# Side-chain replacements in a minibinder against a Pseudomonas DUF1826 protein

The starting design was a 65-residue helical minibinder that lay against its target, a DUF1826 domain-containing protein from Pseudomonas, using its first and third helices. All the structures here were computed rather than measured, as was every call on whether a change helped binding, hurt it or left it alone.

Target sequence: MEASPNVLSSILEHDVNLAVWQRSLPSHIADFSALVLSLGQRLSDERVVDVHENTPVVLNDLLTGTQDLQGYEAFVADVTWLVEAFTCLVGARRLGLRLRVLQGAMCPRFHVDQVALRLLTTYAGTGSEWLSDPADADIPDRCHRLAEGDVALLKGENWSGNEGRGLVHRSPSATRESGRLLLSIDWLQ

Starting binder: MTKEELLEKLYEENRRMPIFGGREEELEKKFEEFLEKNKGKDAEELEREFTKFKIEVLKEIFSQY

The two are predicted to dock like this:
Amino acid sequence: MEASPNVLSSILEHDVNLAVWQRSLPSHIADFSALVLSLGQRLSDERVVDVHENTPVVLNDLLTGTQDLQGYEAFVADVTWLVEAFTCLVGARRLGLRLRVLQGAMCPRFHVDQVALRLLTTYAGTGSEWLSDPADADIPDRCHRLAEGDVALLKGENWSGNEGRGLVHRSPSATRESGRLLLSIDWLQ
Amino acid sequence: MTKEELLEKLYEENRRMPIFGGREEELEKKFEEFLEKNKGKDAEELEREFTKFKIEVLKEIFSQY
Repeated sequence: MEASPNVLSSILEHDVNLAVWQRSLPSHIADFSALVLSLGQRLSDERVVDVHENTPVVLNDLLTGTQDLQGYEAFVADVTWLVEAFTCLVGARRLGLRLRVLQGAMCPRFHVDQVALRLLTTYAGTGSEWLSDPADADIPDRCHRLAEGDVALLKGENWSGNEGRGLVHRSPSATRESGRLLLSIDWLQ
Repeated sequence: MTKEELLEKLYEENRRMPIFGGREEELEKKFEEFLEKNKGKDAEELEREFTKFKIEVLKEIFSQY
């Protein structure tokens, strides 16, 4: 885990199943994300992003209904950069992008992803939990938590040579008072 | 995978990188140098070397963030 985005390239190393860029969100993005949660709505943006040769990624109307909030453009630029970085890492042609305001745990049990690579970041609220050893699932102080703003890359079962070695993680429990704004990006093709 | 199939995959991956800061020509030159340096290697060795090359290139791209 490192404070530089350069750490994300380490996911390409055979023995690396988790790469974490530890960052503090720029204040514009953090404030935007807090405003989105304050709306009290279950907002969701799920889309397939097709990536073409030598073409910038454009995410039109991301999280519709929030465009008037201060910091929106900075938030969209950050998501766009993460999509572009992810694309560069794996040469993706097609990505699944999900932005969700979550009030409870979507996947409260420890699991390993099937997709070869997933990016997770929590723009506001409690981050996902992960284990370095699957056997530690019942040992609470052996769980690790991603901080708000951290960018994590997680290898799944479909990564070539990673069968049985995918990263074990889960959603945290959230209360009505502590919703979360989660971005996930999946390598589809 | 044959070496020829791997090379086609590597060319495709190199073309599909987004253009961070308009560095397309520089990246193409680096890729050509990589291929020349590694032209005598078999597919398994070439794939391992390409992974190292890609890590170094991406570190440069991400450092501009």

On binder helix 1, Glu12 and Arg15 formed salt bridges with target Arg93 and Glu53, Arg16 hydrogen-bonded to the backbone of target Val51, and Met17, Pro18 and Phe20 gathered around target Cys88. From helix 3, Lys54 reached the backbone of target Cys88 and Leu89, while Leu58 and Phe62 rested on a largely hydrophobic surface. Each mutant below was compared with its parent, the best design up to that point.

## E24N/K54N

Predicted binding after E24N/K54N was far worse than the parent's, and the pair was dropped. Binder Glu24 had only grazed target Asn54, whereas binder Lys54 had lain against target Leu12 and Leu89 and donated backbone hydrogen bonds. The mutant could not be placed reliably on the target. Shortening the lysine seemed the likelier cause, but the replacements were not separated.

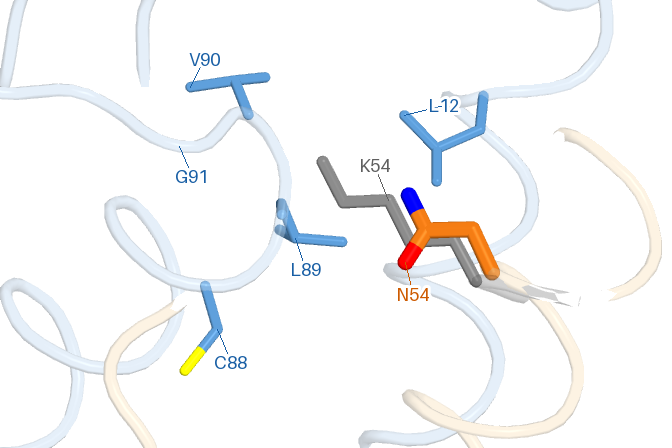
K54N near target Leu12, Cys88 and Leu89, with the old side chain in gray, the new one in orange and target residues in blue. These views use one predicted model apiece and draw its polar contacts as dashes; the text goes by what most predictions agree on, which may be fewer bonds.

## L58H

With L58H, the target was expected to be held much more weakly, so the parent stayed. Binder Leu58 had nestled against target Cys88 and Leu89, and the histidine mutant gave no trustworthy pose. A flat, polar ring was probably a poor substitute for leucine on this greasy patch.

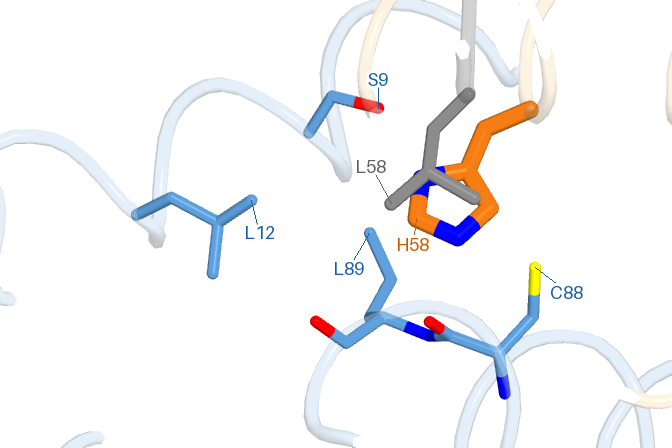
L58H with target Ser9, Leu12, Cys88 and Leu89.

## M17I/I19K

M17I/I19K appeared highly beneficial to computed binding, and this mutant became the parent. Binder Ile17 kept methionine's contact with target Cys88. Binder Ile19 had leaned on target Asn54, and lysine instead hydrogen-bonded to that residue and the backbone of target Glu53. Binder Glu13 also settled against target Gly91. A less flexible side chain at 17 or the new polar bonds could have helped, and this mutant alone could not say which.

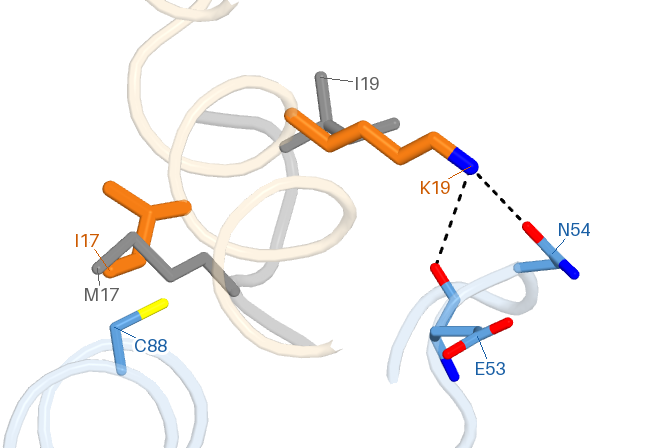
M17I/I19K with target Glu53, Asn54 and Cys88.

## E12W/F20Y

The computed verdict on E12W/F20Y was neutral for binding, and it was not kept. Binder Trp12 gave up the salt bridge to target Arg93 but spread over target Val51, Glu53 and Gly91 through Arg93. Binder Phe20 had touched target Trp81, Glu84, Ala85 and Cys88, while tyrosine made no lasting contact. A gain at one site may have offset a loss at the other.

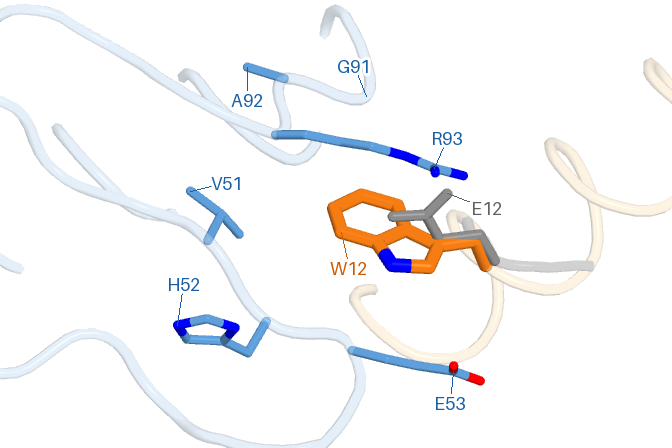
E12W with target Val51, Glu53, Gly91, Ala92 and Arg93.

## K9Y

K9Y cost a great deal of predicted affinity and was discarded. Binder Lys9 had merely brushed target Val90, and tyrosine found no stable partner, which hardly explained so large a drop. The effect may have been indirect: binder Arg15 and Arg16 stopped resting against target Glu53, and binder Glu13 left target Gly91.

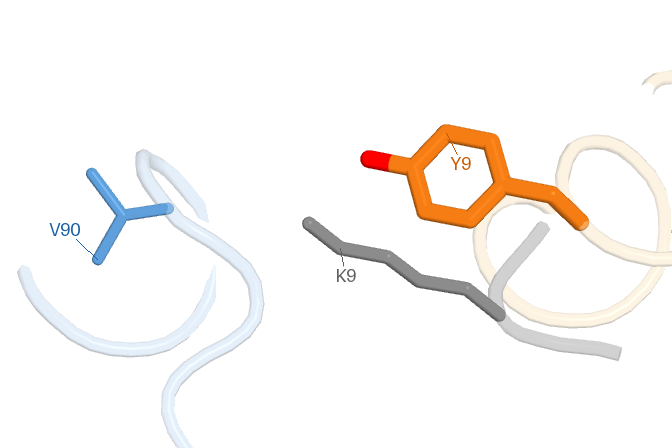
K9Y beside target Val90.

## F20K

In the modelled complex, F20K was a strongly affinity-reducing change, so the parent was retained. The binder's phenyl ring had covered the target helix at Trp81, Glu84, Ala85 and Cys88. Lysine made no steady contact there, even with the acidic Glu84 to pair with. The site seemed to reward burying a nonpolar surface more than offering a complementary charge.

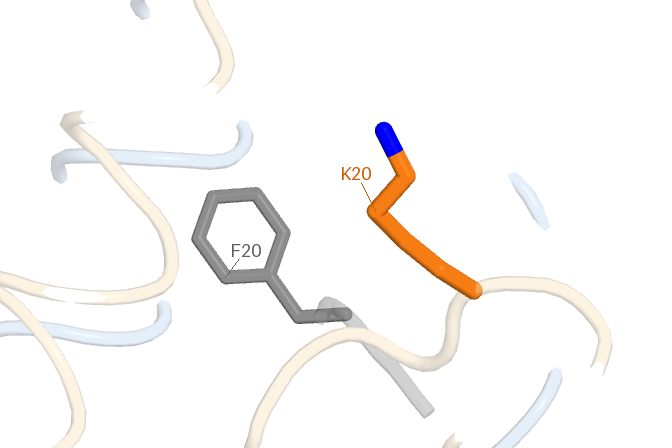
F20K, with the old binder laid onto the new pose and no target residue near enough to draw.

## F20V

Computed binding after F20V fell far below the parent's, and phenylalanine stayed. Valine also lost touch with the target, and neighboring binder Ile17 came away from target Cys88. Being hydrophobic was apparently not enough without the ring's size and reach. Even tyrosine had failed to keep these contacts, although its own cost was unknown because it came with E12W.

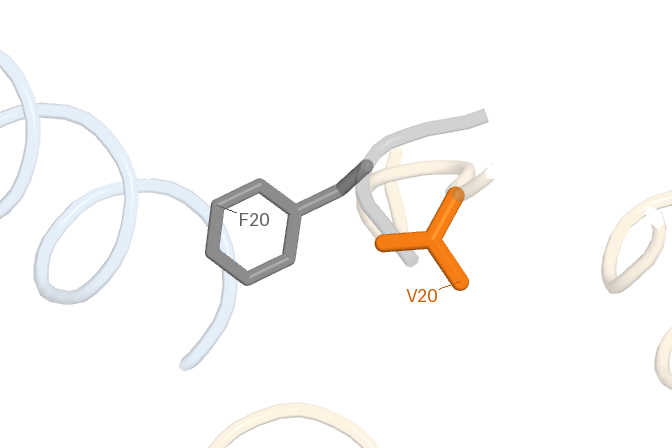
F20V, with the old binder superimposed on the new pose and no target residue close enough to show.

## R16L

R16L was predicted to loosen the hold on the target greatly and was not adopted. In this parent, binder Arg16 touched target Val51, Glu53 and Thr87 and hydrogen-bonded to the backbone of target Ala92. Leucine managed only packing against target Glu53 and Gly91. Losing arginine's length and hydrogen-bond donors probably outweighed any relief from removing a positive charge near target Arg93.

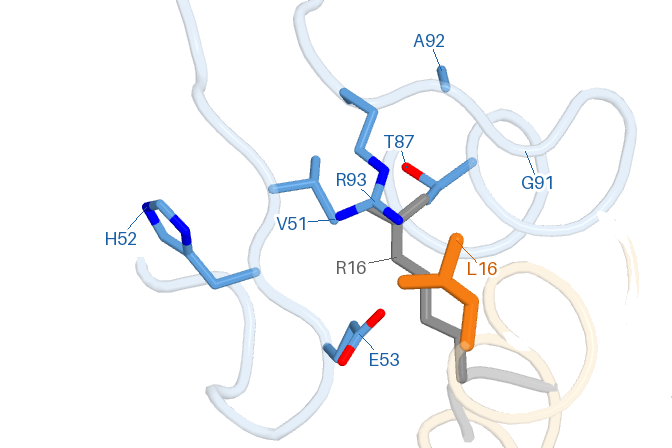
R16L among target Val51, Glu53, Thr87, Gly91, Ala92 and Arg93.

## K54E

K54E looked severely detrimental to predicted binding and was set aside. Binder Lys54 had laid its chain against target Leu12 and hydrogen-bonded to the backbone of target Leu89, and the mutant yielded no dependable pose. Carbonyls at the end of a helix, as here, suit a positive donor, and glutamate offers the opposite. This single replacement also strengthened the suspicion about K54N.

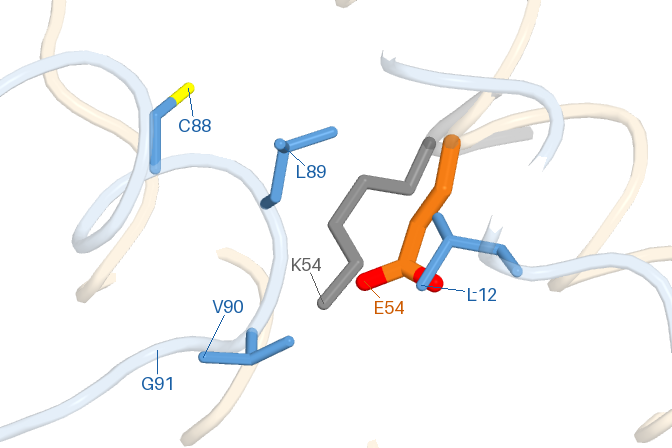
K54E near target Leu12, Cys88, Leu89, Val90 and Gly91.

## E12R

E12R was computed to stabilize binding and was carried into the new parent. Binder Glu12 had paired with target Arg93 but also sat close to the like-charged target Glu53. Arginine lay against both, trading that repulsion for one with Arg93. Elsewhere, binder Arg16 gained a salt bridge to target Glu84, and binder Lys19 lost its hydrogen bond to target Asn54. The original salt bridge was evidently dispensable, as the Trp12 mutant had hinted, and the benefit may have come through Arg16.

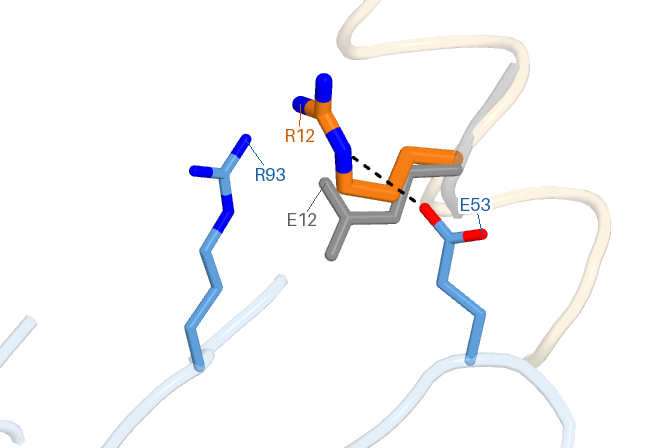
E12R with target Glu53 and Arg93.

## E13Q/K54Y

As a result of E13Q/K54Y, much predicted affinity was lost, and neither replacement was kept. Binder Gln13 retained glutamate's contact with target Gly91, added Val90, and hydrogen-bonded to the backbone of target Cys88 and Leu89. Binder Tyr54 bonded to the backbone of target Cys88 but gave up lysine's contacts with target Leu12 and Leu89. The new hydrogen bonds did not rescue the mutant. Losing the lysine was a plausible cause, though Gln13 could have contributed.

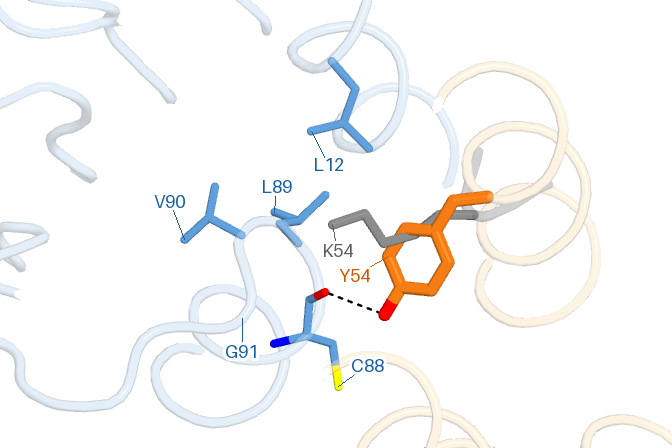
K54Y with target Leu12, Cys88, Leu89, Val90 and Gly91.

## K19Y

K19Y was an affinity-reducing change in the model, so the parent stood. By now binder Lys19 only skimmed target Glu53 and Asn54. Tyrosine rested against target Pro56 instead, and the contacts did not explain the decline. Perhaps the large ring fitted this loop awkwardly.

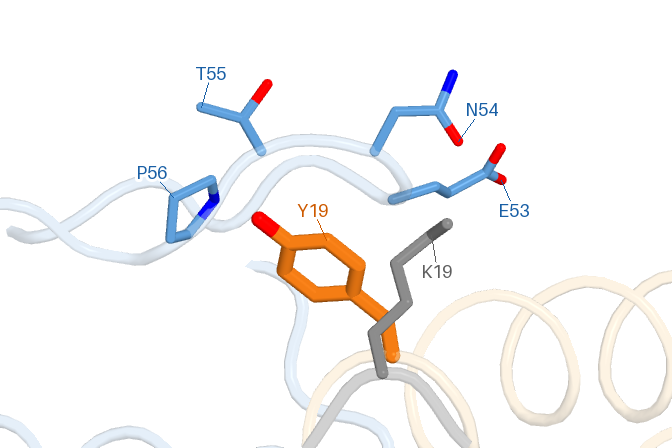
K19Y along target Glu53, Asn54, Thr55 and Pro56.

## K19S

Predicted binding after K19S was worse than the parent's, and it too was dropped. Serine kept not even lysine's light touch on target Glu53 and Asn54. It was probably too short to reach the loop from the binder.

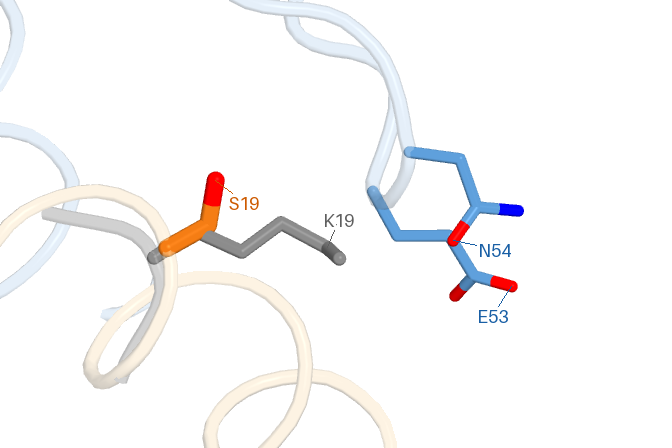
K19S near target Glu53 and Asn54.

## R16Q

With R16Q, the target was expected to be held far more weakly, so arginine remained. Binder Arg16 now touched target Val51, hydrogen-bonded to the backbone of target His52 and Thr55, and paired with target Glu84. Glutamine only rested on target Glu53. Though polar, it is shorter and uncharged, and like leucine it seemed unable to do arginine's several jobs.

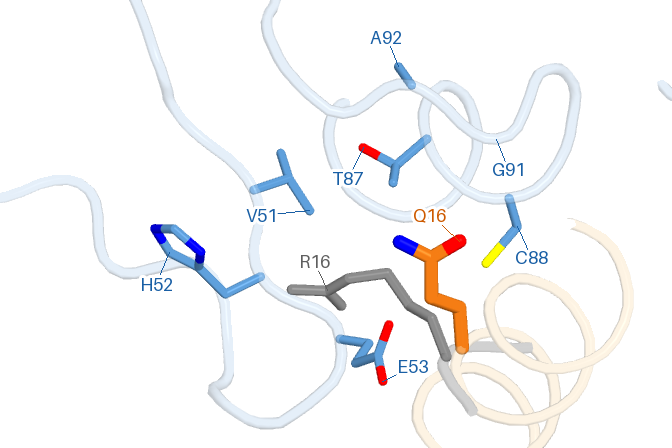
R16Q among target Val51, His52, Glu53 and Thr87.

## K19I

K19I appeared beneficial to modelled binding, and the mutant became the parent. Where lysine had scarcely met the loop, binder Ile19 fitted against target Asn54 and Pro56. A compact, branched hydrophobe seemed to suit this spot better than lysine, tyrosine or serine. The replacement restored the starting residue, suggesting that M17I had driven the earlier joint gain, although E12R had since changed the background.

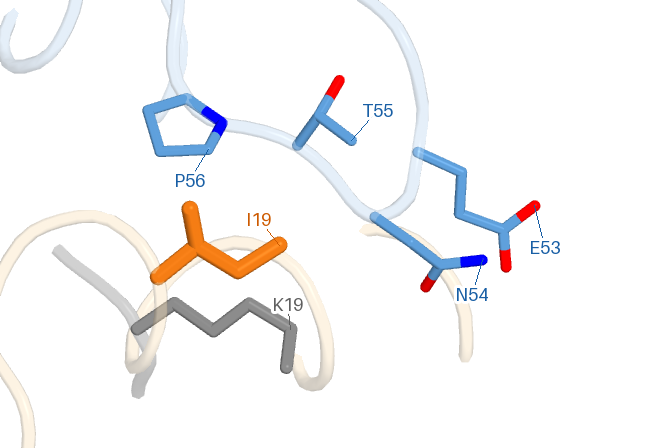
K19I along target Glu53, Asn54, Thr55 and Pro56.

## E13G

The predicted verdict on E13G was strongly destabilizing for binding, and it was rejected. Binder Glu13 had lain against target Gly91, which glycine hardly reached. Binder Arg12 also lost its packing against target Glu53 and Arg93, and binder Ile19 left target Pro56. Glycine both removes a side chain and tends to loosen helices, so it may have unsettled this whole stretch.

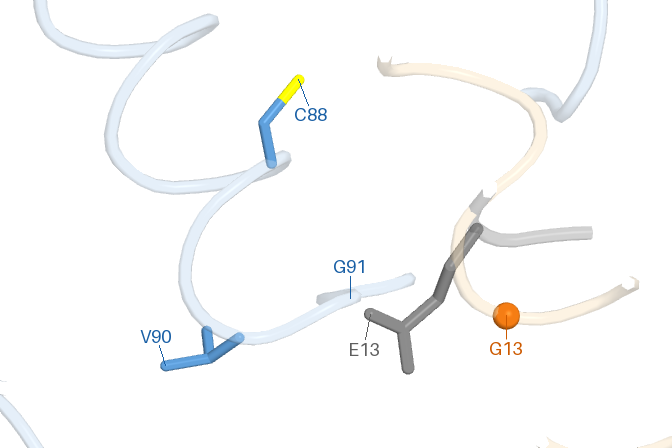
E13G near target Cys88, Val90 and Gly91.

## R16Q in the Ile19 parent

R16Q on this parent cost a large amount of computed affinity and was not kept. Binder Gln16 once more touched only target Glu53, giving up the Val51 contact, the backbone hydrogen bonds and the salt bridge to target Glu84. Improving position 19 had apparently not made the arginine any less necessary.

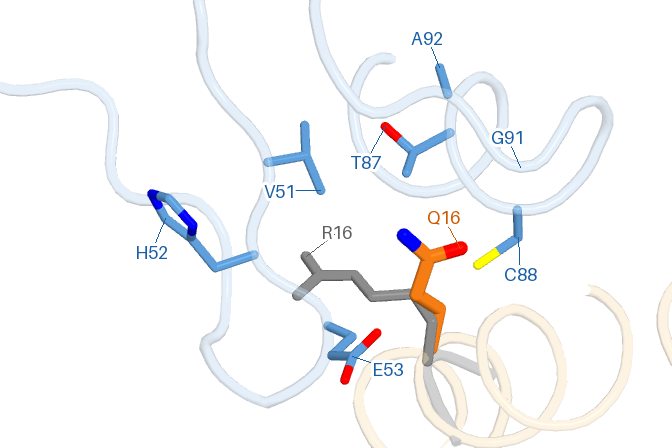
R16Q with target Val51, His52, Glu53 and Thr87.

## R15E

For the modelled complex, R15E was an affinity-reducing change, and the parent was kept. Binder Arg15 had formed a salt bridge with target Glu53. Glutamate still touched that residue but could no longer pair with it, which likely explained the loss. The penalty was milder than those at binder position 16.

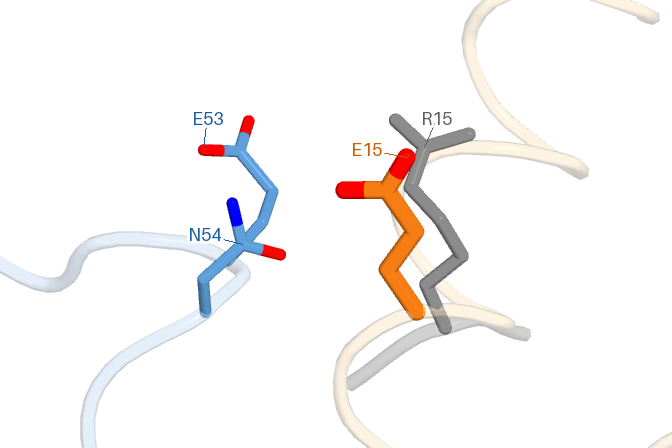
R15E beside target Glu53 and Asn54.

## The resulting design and what this target wants

The best design overall came from the K19I step. It differed from the start only by E12R/M17I, had a confidently modelled interface, and was predicted to bind far better.

Final binder: MTKEELLEKLYRENRRIPIFGGREEELEKKFEEFLEKNKGKDAEELEREFTKFKIEVLKEIFSQY

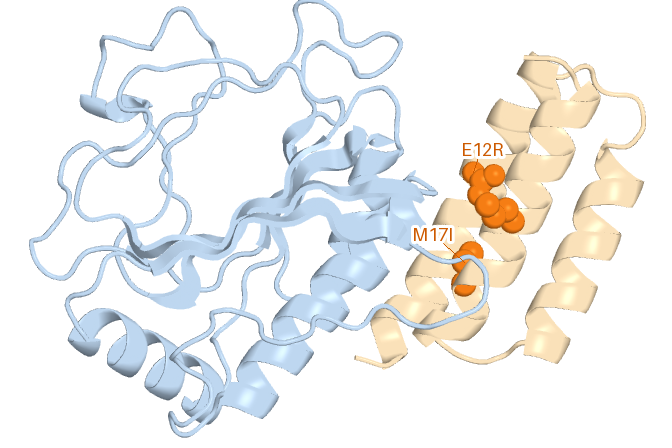
The whole final complex, with the target in pale blue, the binder in pale orange and the side chains changed by E12R/M17I as orange spheres.

The predictions favored a nonpolar center around target Cys88 and Leu89, supplied by binder Ile17, Phe20 and Leu58. Lysine or valine at 20 and histidine at 58 were very costly. Binder Ile55, Phe62 and Tyr65 extended this surface toward target Leu12, Pro5 and Trp81, but were never varied.

Around that center, they favored long, positive side chains on the binder: Arg16 for target Glu84 and the nearby loop backbone, Lys54 for the backbone of target Leu89, and Arg15 for target Glu53. Every mutant that replaced one of these fared worse. At binder position 12, arginine beat glutamate despite the neighboring target Arg93.

At the edges, the predictions preferred isoleucine at binder position 19, against target Asn54 and Pro56, and a side chain at 13 to meet target Gly91. They argued against glycine at 13, tyrosine at 9 or 19, serine at 19, and acidic residues at 15 or 54.